# A nanobody against a YdcF family protein

A methionine at the end of a helix marks this site on the YdcF family protein of Sulfobacillus harzensis, amid hydrophobic neighbours and charged loops.

Target sequence: MDMIVILGGADLRARTDFGAHLFHDNLKALVLISGTPQETSTMTRWLTAHGVPDSRQMREAQSYSTWDNARHVGVLLRTMAADTVAVVTSSWHAPRAHAMFARVLRGNEVRLRFCPVPSRTTPWIALLEVLKTTVWLVHRI

Starting nanobody: DVQLQESGGGLVQAGGSLRLSCAASGSISSLHILGWWRQAPGKEREFVARIDEDGSTKLADSVKGRFTISIDSAENTLALQMNRLKPEDTAVYYCFAALDRLYWGQGTQVTVSS

Co-folded model of the target and the binder:
Amino acid sequence: MDMIVILGGADLRARTDFGAHLFHDNLKALVLISGTPQETSTMTRWLTAHGVPDSRQMREAQSYSTWDNARHVGVLLRTMAADTVAVVTSSWHAPRAHAMFARVLRGNEVRLRFCPVPSRTTPWIALLEVLKTTVWLVHRI
Amino acid sequence: DVQLQESGGGLVQAGGSLRLSCAASGSISSLHILGWWRQAPGKEREFVARIDEDGSTKLADSVKGRFTISIDSAENTLALQMNRLKPEDTAVYYCFAALDRLYWGQGTQVTVSS
């Protein structure tokens, strides 16, 4: 596992904690955090408090949507020729995130392993995820 | 900010060797991933090689066995040793470094004549 990607958004603490856990199971991995400037600043502090050195942290701080995450992180993964990447996100979000990353990385040899963090799902969250996925598929953005 | 500067490009006969260097403005040992991409005329950029901070390397299939990537800690440089060069290796070679984001050099031309 070359890299651990942590997606900003809901459950930020739980996602960050699990990313730190994965890092401690593979101390050579690079931890890439992706989200808004506020989210990445917060995740940086939490990762550092959990013993992830700043020298092991890479920040992509210009993503305001999951599609932004996929596009911006996808460029980084291609450029670094990443082999095996763990992507950390909430369990209810993993399917949509997977679809977006797979599209951006189509044809690339990178192997993505989505690592869902357990999270409460309500009917509203599930409905919203379906609607967001549908809008994304229709717009092809 | 990290600034990267390539050197060592030039004209070489097929079968020859060339060594590229990439100097970094900060300590190169603090960078997680360093590497090289290249772009031949009329073609898309392609990955050449990378080296991680622990010394692990990855090379593109097209250059395996001919190219070696290394870090020279004493000179604070990334190096690409290119042996048994082919005309197909003709390209602009760019170094990159990963830290808090990706940094790129300006590129150096390598021309391999037949």

Numbering is sequential along each chain, with no antibody scheme. All structures and binding effects here are computed, and none is measured.

That methionine, target Met80, initially meets binder Ile33 and Phe96. The adjacent target Thr79 lies against binder Trp37, Phe96, Leu102 and Trp104, while CDR2 supplies salt bridges. Each trial alters the incumbent, the best design so far.

## Trial 1: R50K and L102G

Binder Arg50 in CDR2 forms salt bridges with target Asp2 and Asp83 and hydrogen-bonds to the Met80 and Ala81 backbone. Leu102 in CDR3 rests against target Met58, Leu76 and Thr79. With both replaced, predicted affinity decreases.

Lys50 keeps the bond to target Met80 but lacks the salt bridges, and Gly102 gives up most of the hydrophobic contact. Either loss could be responsible.

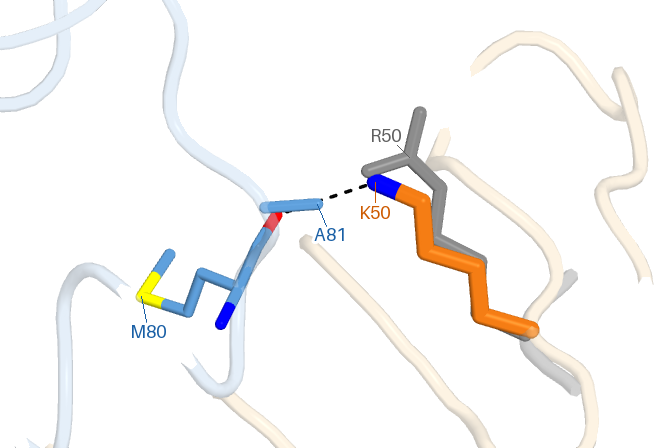
R50K beside target Met80 and Ala81, with the old binder laid onto the new pose, the old side chain gray, the new orange and target residues blue. Only one of the repeated predictions is pictured each time, with dashes for its possible hydrogen bonds; the text goes by what most predictions agree on, which may be fewer bonds.

## Trial 2: K58I and F96S

Binder Lys58 in CDR2 pairs with target Asp83 and bonds to the Ala81 backbone, while Phe96 in CDR3 covers target Thr79 and Met80. The variant underperforms badly in silico.

No reliable pose emerges. A polar anchor and a hydrophobic contact are removed together, so their costs cannot be separated.

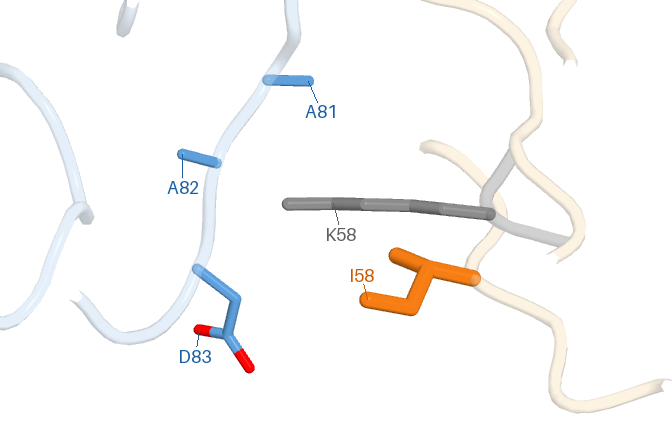
K58I with target Ala81, Ala82 and Asp83.

## Trial 3: R101Y

Arg101 in CDR3 only grazes target Met58. The predicted effect of tyrosine is negative, and the starting design remains the incumbent.

The ring makes equally little contact, leaving the decline unexplained.

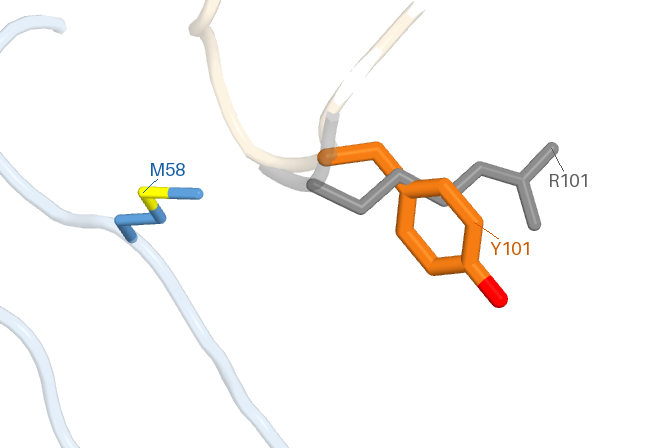
R101Y near target Met58.

## Trial 4: L99R

Leu99 in CDR3 sits at the fringe, brushing target Gln57 and Met58. Predicted affinity increases with arginine, and this variant becomes the incumbent.

Arg99 is just as peripheral. Elsewhere, binder Arg50 gains contact with target Ala81, and binder Asp52 approaches the like-charged target Asp2. A charged side chain may suit this edge better than leucine, but the contacts offer no clear cause.

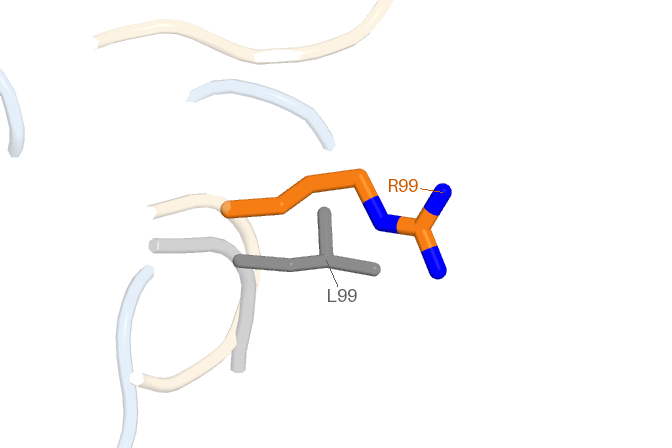
L99R, with no target residue close enough to draw.

## Trial 5: R50V and D100L

Binder Arg50 holds its salt bridges and backbone bonds, and Asp100 in CDR3 bonds backbone to backbone with target Arg59. The pair of changes is far inferior by the score.

Leu100 preserves that bond, whereas Val50 scarcely reaches target Met80 and Ala81. Losing arginine's polar contacts is a plausible cause, though D100L may contribute.

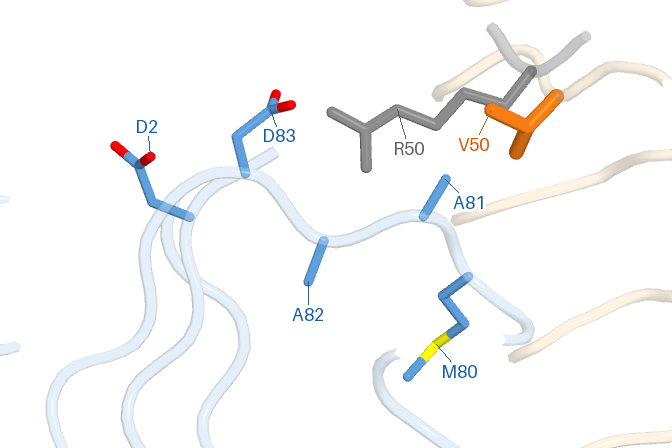
R50V with target Asp2, Met80, Ala81, Ala82 and Asp83.

## Trial 6: K58P

Binder Lys58 still engages target Ala81 and Asp83. Predicted affinity decreases sharply with proline.

The complex cannot be placed with confidence. Proline offers neither a charge nor a hydrogen-bond donor, and it may also distort the binder's backbone.

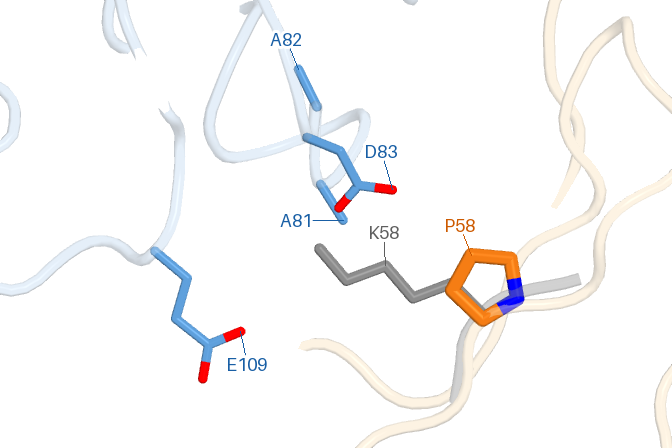
K58P laid onto the earlier pose, near target Ala81, Ala82, Asp83 and Glu109.

## Trial 7: R50N

Binder Arg50 links target Asp2, Asp83 and the Met80 and Ala81 backbone. Asparagine performs about equally in silico, so the incumbent stays.

Asn50 retains only the bond to target Met80, suggesting that reaching this backbone matters more than the salt bridges. Binder Asp52 and Asp61 also move away from like charges on the target, which may offset some loss.

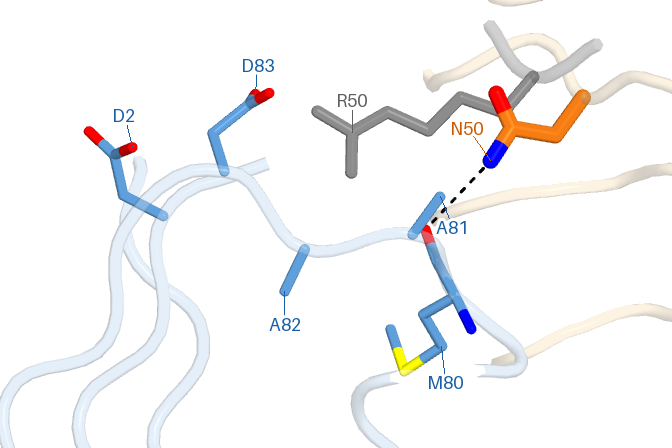
R50N with target Asp2, Met80, Ala81, Ala82 and Asp83.

## Trial 8: A98E and R101L

In CDR3, Ala98 now sits against target Met80, and Arg101 skims target Met58. The predicted effect is strongly negative.

There is no dependable pose to inspect. Glutamate probably brings unwelcome bulk and charge to a hydrophobic spot, but its effect is not isolated.

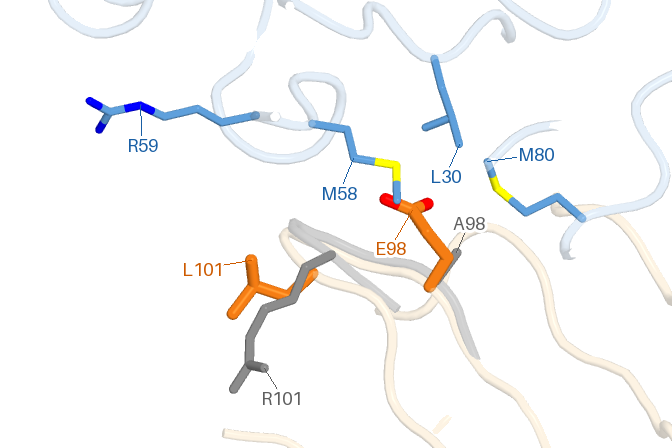
A98E and R101L laid onto the earlier pose, with target Leu30, Met58, Arg59 and Met80.

## Trial 9: I33K and D54S

Ile33 in CDR1 contacts target Met80, while binder Asp54 in CDR2 now hardly meets target Lys28. The variant outperforms the incumbent in silico, and both changes carry forward.

Lys33 lies along target Met3 and Met80 and forms a salt bridge with target Asp2, as binder Arg50 loses its own salt bridges. Ser54 stays marginal. Lysine's hydrocarbon stem and charged tip seem suited to this mixed surface, although the gain belongs to the pair.

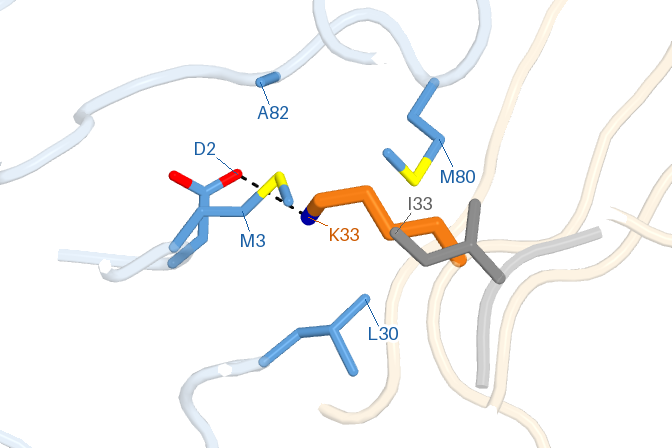
I33K among target Asp2, Met3, Leu30, Met80 and Ala82.

## Trial 10: S54T

Binder Ser54 makes only glancing contact with target Lys28. Predicted affinity is essentially unchanged by threonine, and serine stays.

Thr54 does settle against that lysine, but contact with a flexible loop side chain apparently adds little.

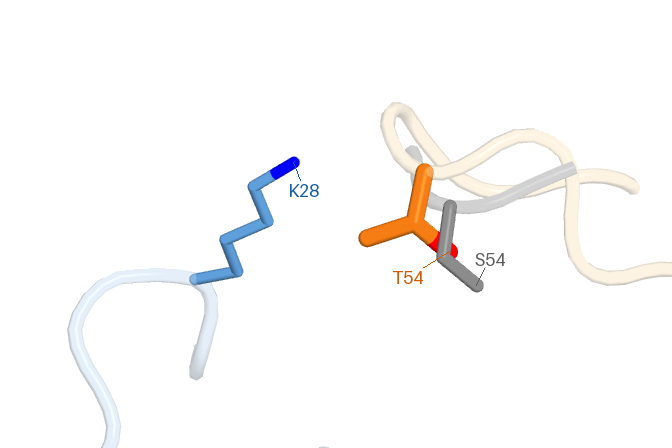
S54T beside target Lys28.

## Trial 11: S54N

The same binder serine, on the margin of target Lys28, becomes asparagine. The predicted effect is neutral, and the incumbent holds.

Asn54 has no lasting target contact, which suggests that little depends on which small polar residue sits here.

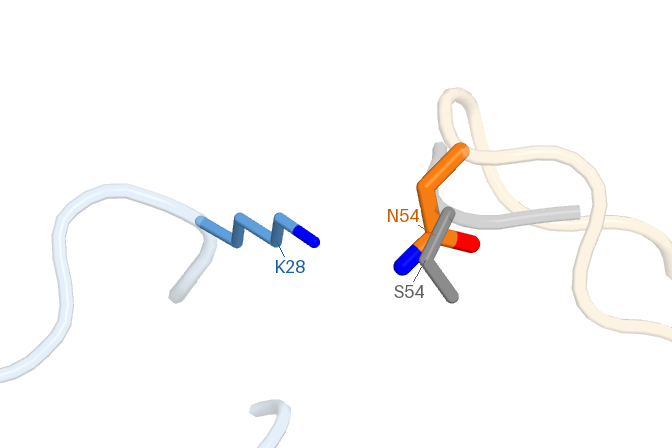
S54N beside target Lys28.

## Trial 12: A98M

Binder Ala98 presents just a methyl group to target Met80. Methionine proves far inferior by the score.

It reaches target Met58 as well as Met80, but binder Lys33 loses packing against target Asp2 and Met3, and binder Leu102 parts from target Met80. The longer side chain probably crowds its neighbours.

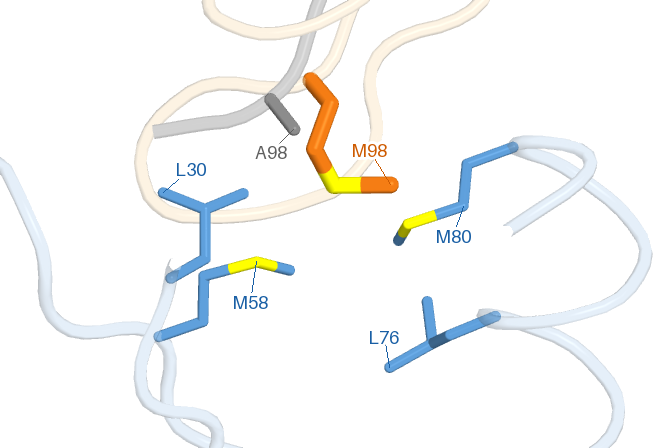
A98M among target Leu30, Met58, Leu76 and Met80.

## Trial 13: R50S

Binder Arg50, now without salt bridges, still bonds to the backbone of target Met80 and Ala81. Serine underperforms in silico.

Ser50 makes no persistent contact, and the pose shifts, separating binder His32 from target Arg56. Serine is probably too short to reach the backbone as arginine and asparagine do, and a new bond from binder Lys33 to target Met80 does not make up the difference.

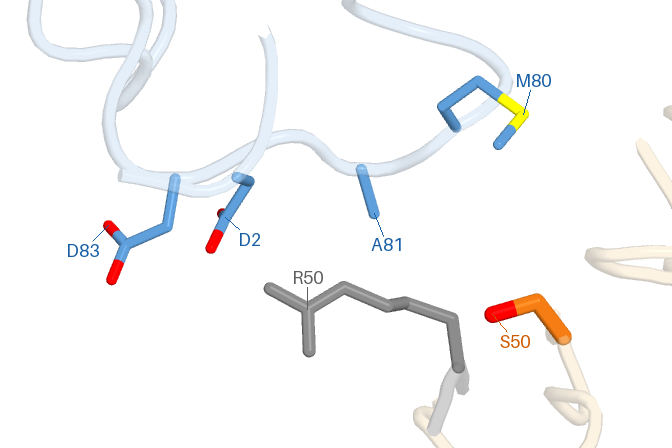
R50S with target Asp2, Met80, Ala81 and Asp83.

## Trial 14: L102Y

Binder Leu102 nestles among target Met58, Leu76, Thr79 and Met80. Tyrosine brings a large decrease in predicted affinity.

The pose becomes uncertain. A rigid ring with a polar tip may not fit the hydrophobic space that leucine fills.

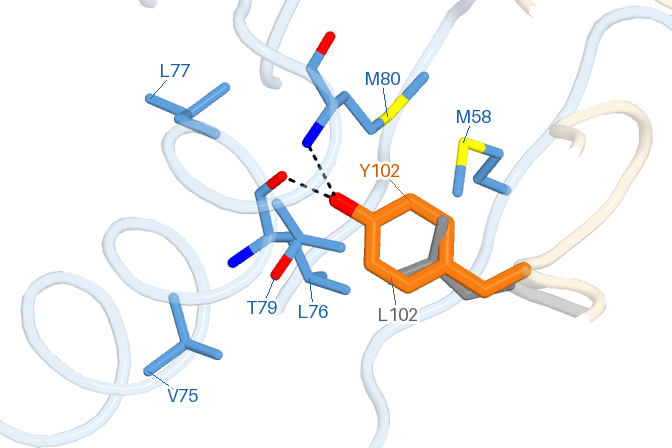
L102Y with target residues including Met58, Leu76, Thr79 and Met80.

## Trial 15: K58Y and A98V

In this incumbent, binder Lys58 pairs with target Glu109, and binder Ala98 touches target Met80. Together the changes have a strongly negative predicted effect.

No trustworthy pose results. Lost charge pairing and crowding by valine both fit earlier trials, and either could be the cause.

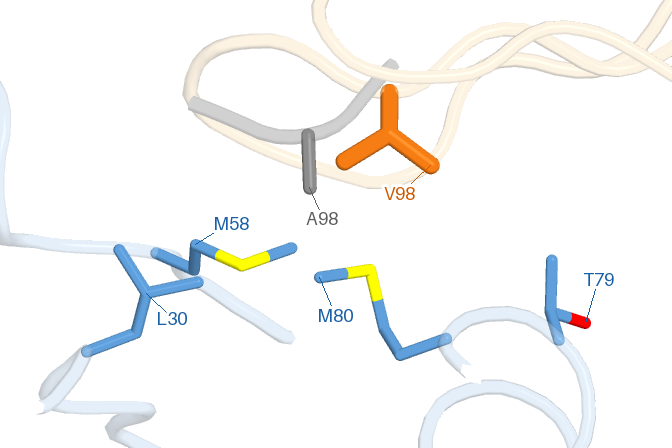
A98V among target Leu30, Met58, Thr79 and Met80.

## Trial 16: R50P and K58G

Binder Arg50 bonds to the backbone of target Met80 and Ala81, while binder Lys58 reaches target Glu109. The variant underperforms severely in silico.

Its placement is unresolved. Neither new residue can supply those side-chain interactions, and both could unsettle the fold around CDR2.

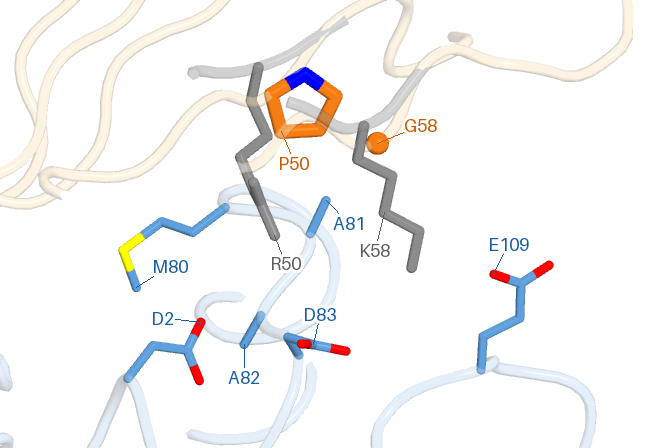
R50P and K58G laid onto the earlier pose, with target residues including Met80, Ala81, Asp83 and Glu109.

## Trial 17: L34I

Leu34 in CDR1 has no sustained contact with the target. Isoleucine is superior by the score and joins the incumbent.

Ile34 also stays out of the interface, but binder His32 leaves target Ser55 and Arg56, bonding instead to the backbone of target Asp2 and Lys28 and touching Ala29. The gain is probably indirect, with branching nearer the backbone repositioning CDR1.

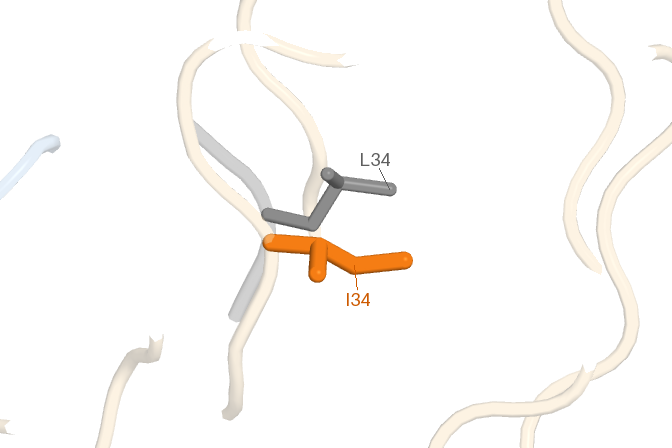
L34I, with no target residue near enough to show.

## Trial 18: F96L

Binder Phe96 leans on target Met80. Leucine is about level by the score, so phenylalanine is kept.

Leu96 contacts target Thr79 instead, suggesting that either hydrophobe can serve. Binder Arg50 loses its bond to target Met80, and binder Lys58 its salt bridge to target Asp83, so neither contact appears indispensable.

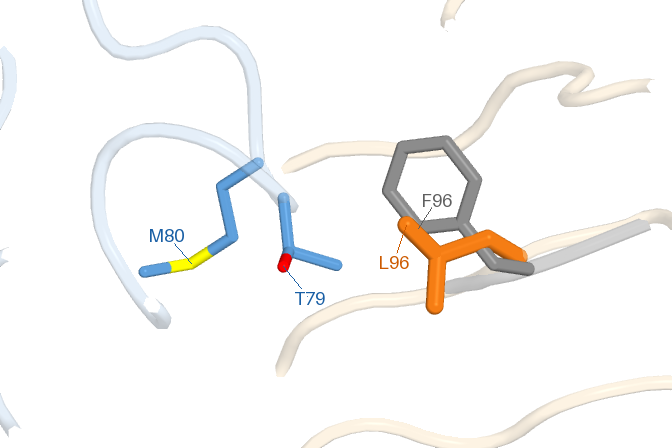
F96L beside target Thr79 and Met80.

## The best design and what the target wants

The design from trial 17 is the overall best. It carries I33K, L34I, D54S and L99R, has a confidently modelled interface and far outperforms the start in silico.

Final sequence: DVQLQESGGGLVQAGGSLRLSCAASGSISSLHKIGWWRQAPGKEREFVARIDESGSTKLADSVKGRFTISIDSAENTLALQMNRLKPEDTAVYYCFAARDRLYWGQGTQVTVSS

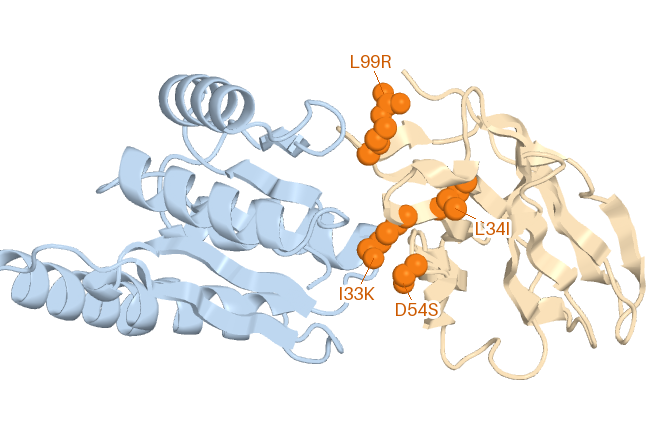
The final complex, with the target pale blue, the binder pale orange and side chains that differ from the start as orange spheres.

The predictions favor a close hydrophobic fit around target Leu76, Thr79 and Met80, supplied by binder Trp37, Phe96, Ala98, Leu102 and Trp104. Among the residues tried, binder position 98 does best as a small alanine and 102 as leucine, while 96 accepts phenylalanine or leucine.

Around this core, they favor polar binder side chains with enough reach. Lys33, introduced alongside Ser54, spans target Met80 and Asp2. Binder position 50 suits a donor, arginine or asparagine, that reaches the target backbone around Met80. Binder Lys58, near target Asp83 and Glu109, is worth keeping: every variant lacking it fares far worse, though only proline is tested alone. Away from the core, the predictions prefer Ile34 and Arg99 in the binder and tolerate serine, threonine or asparagine at its position 54.

They argue against added bulk at binder positions 98 and 102, tyrosine at 101, serine at 50 and proline at 58. An extra contact is no assurance of higher predicted affinity, especially when it comes at the expense of neighbours around target Met80.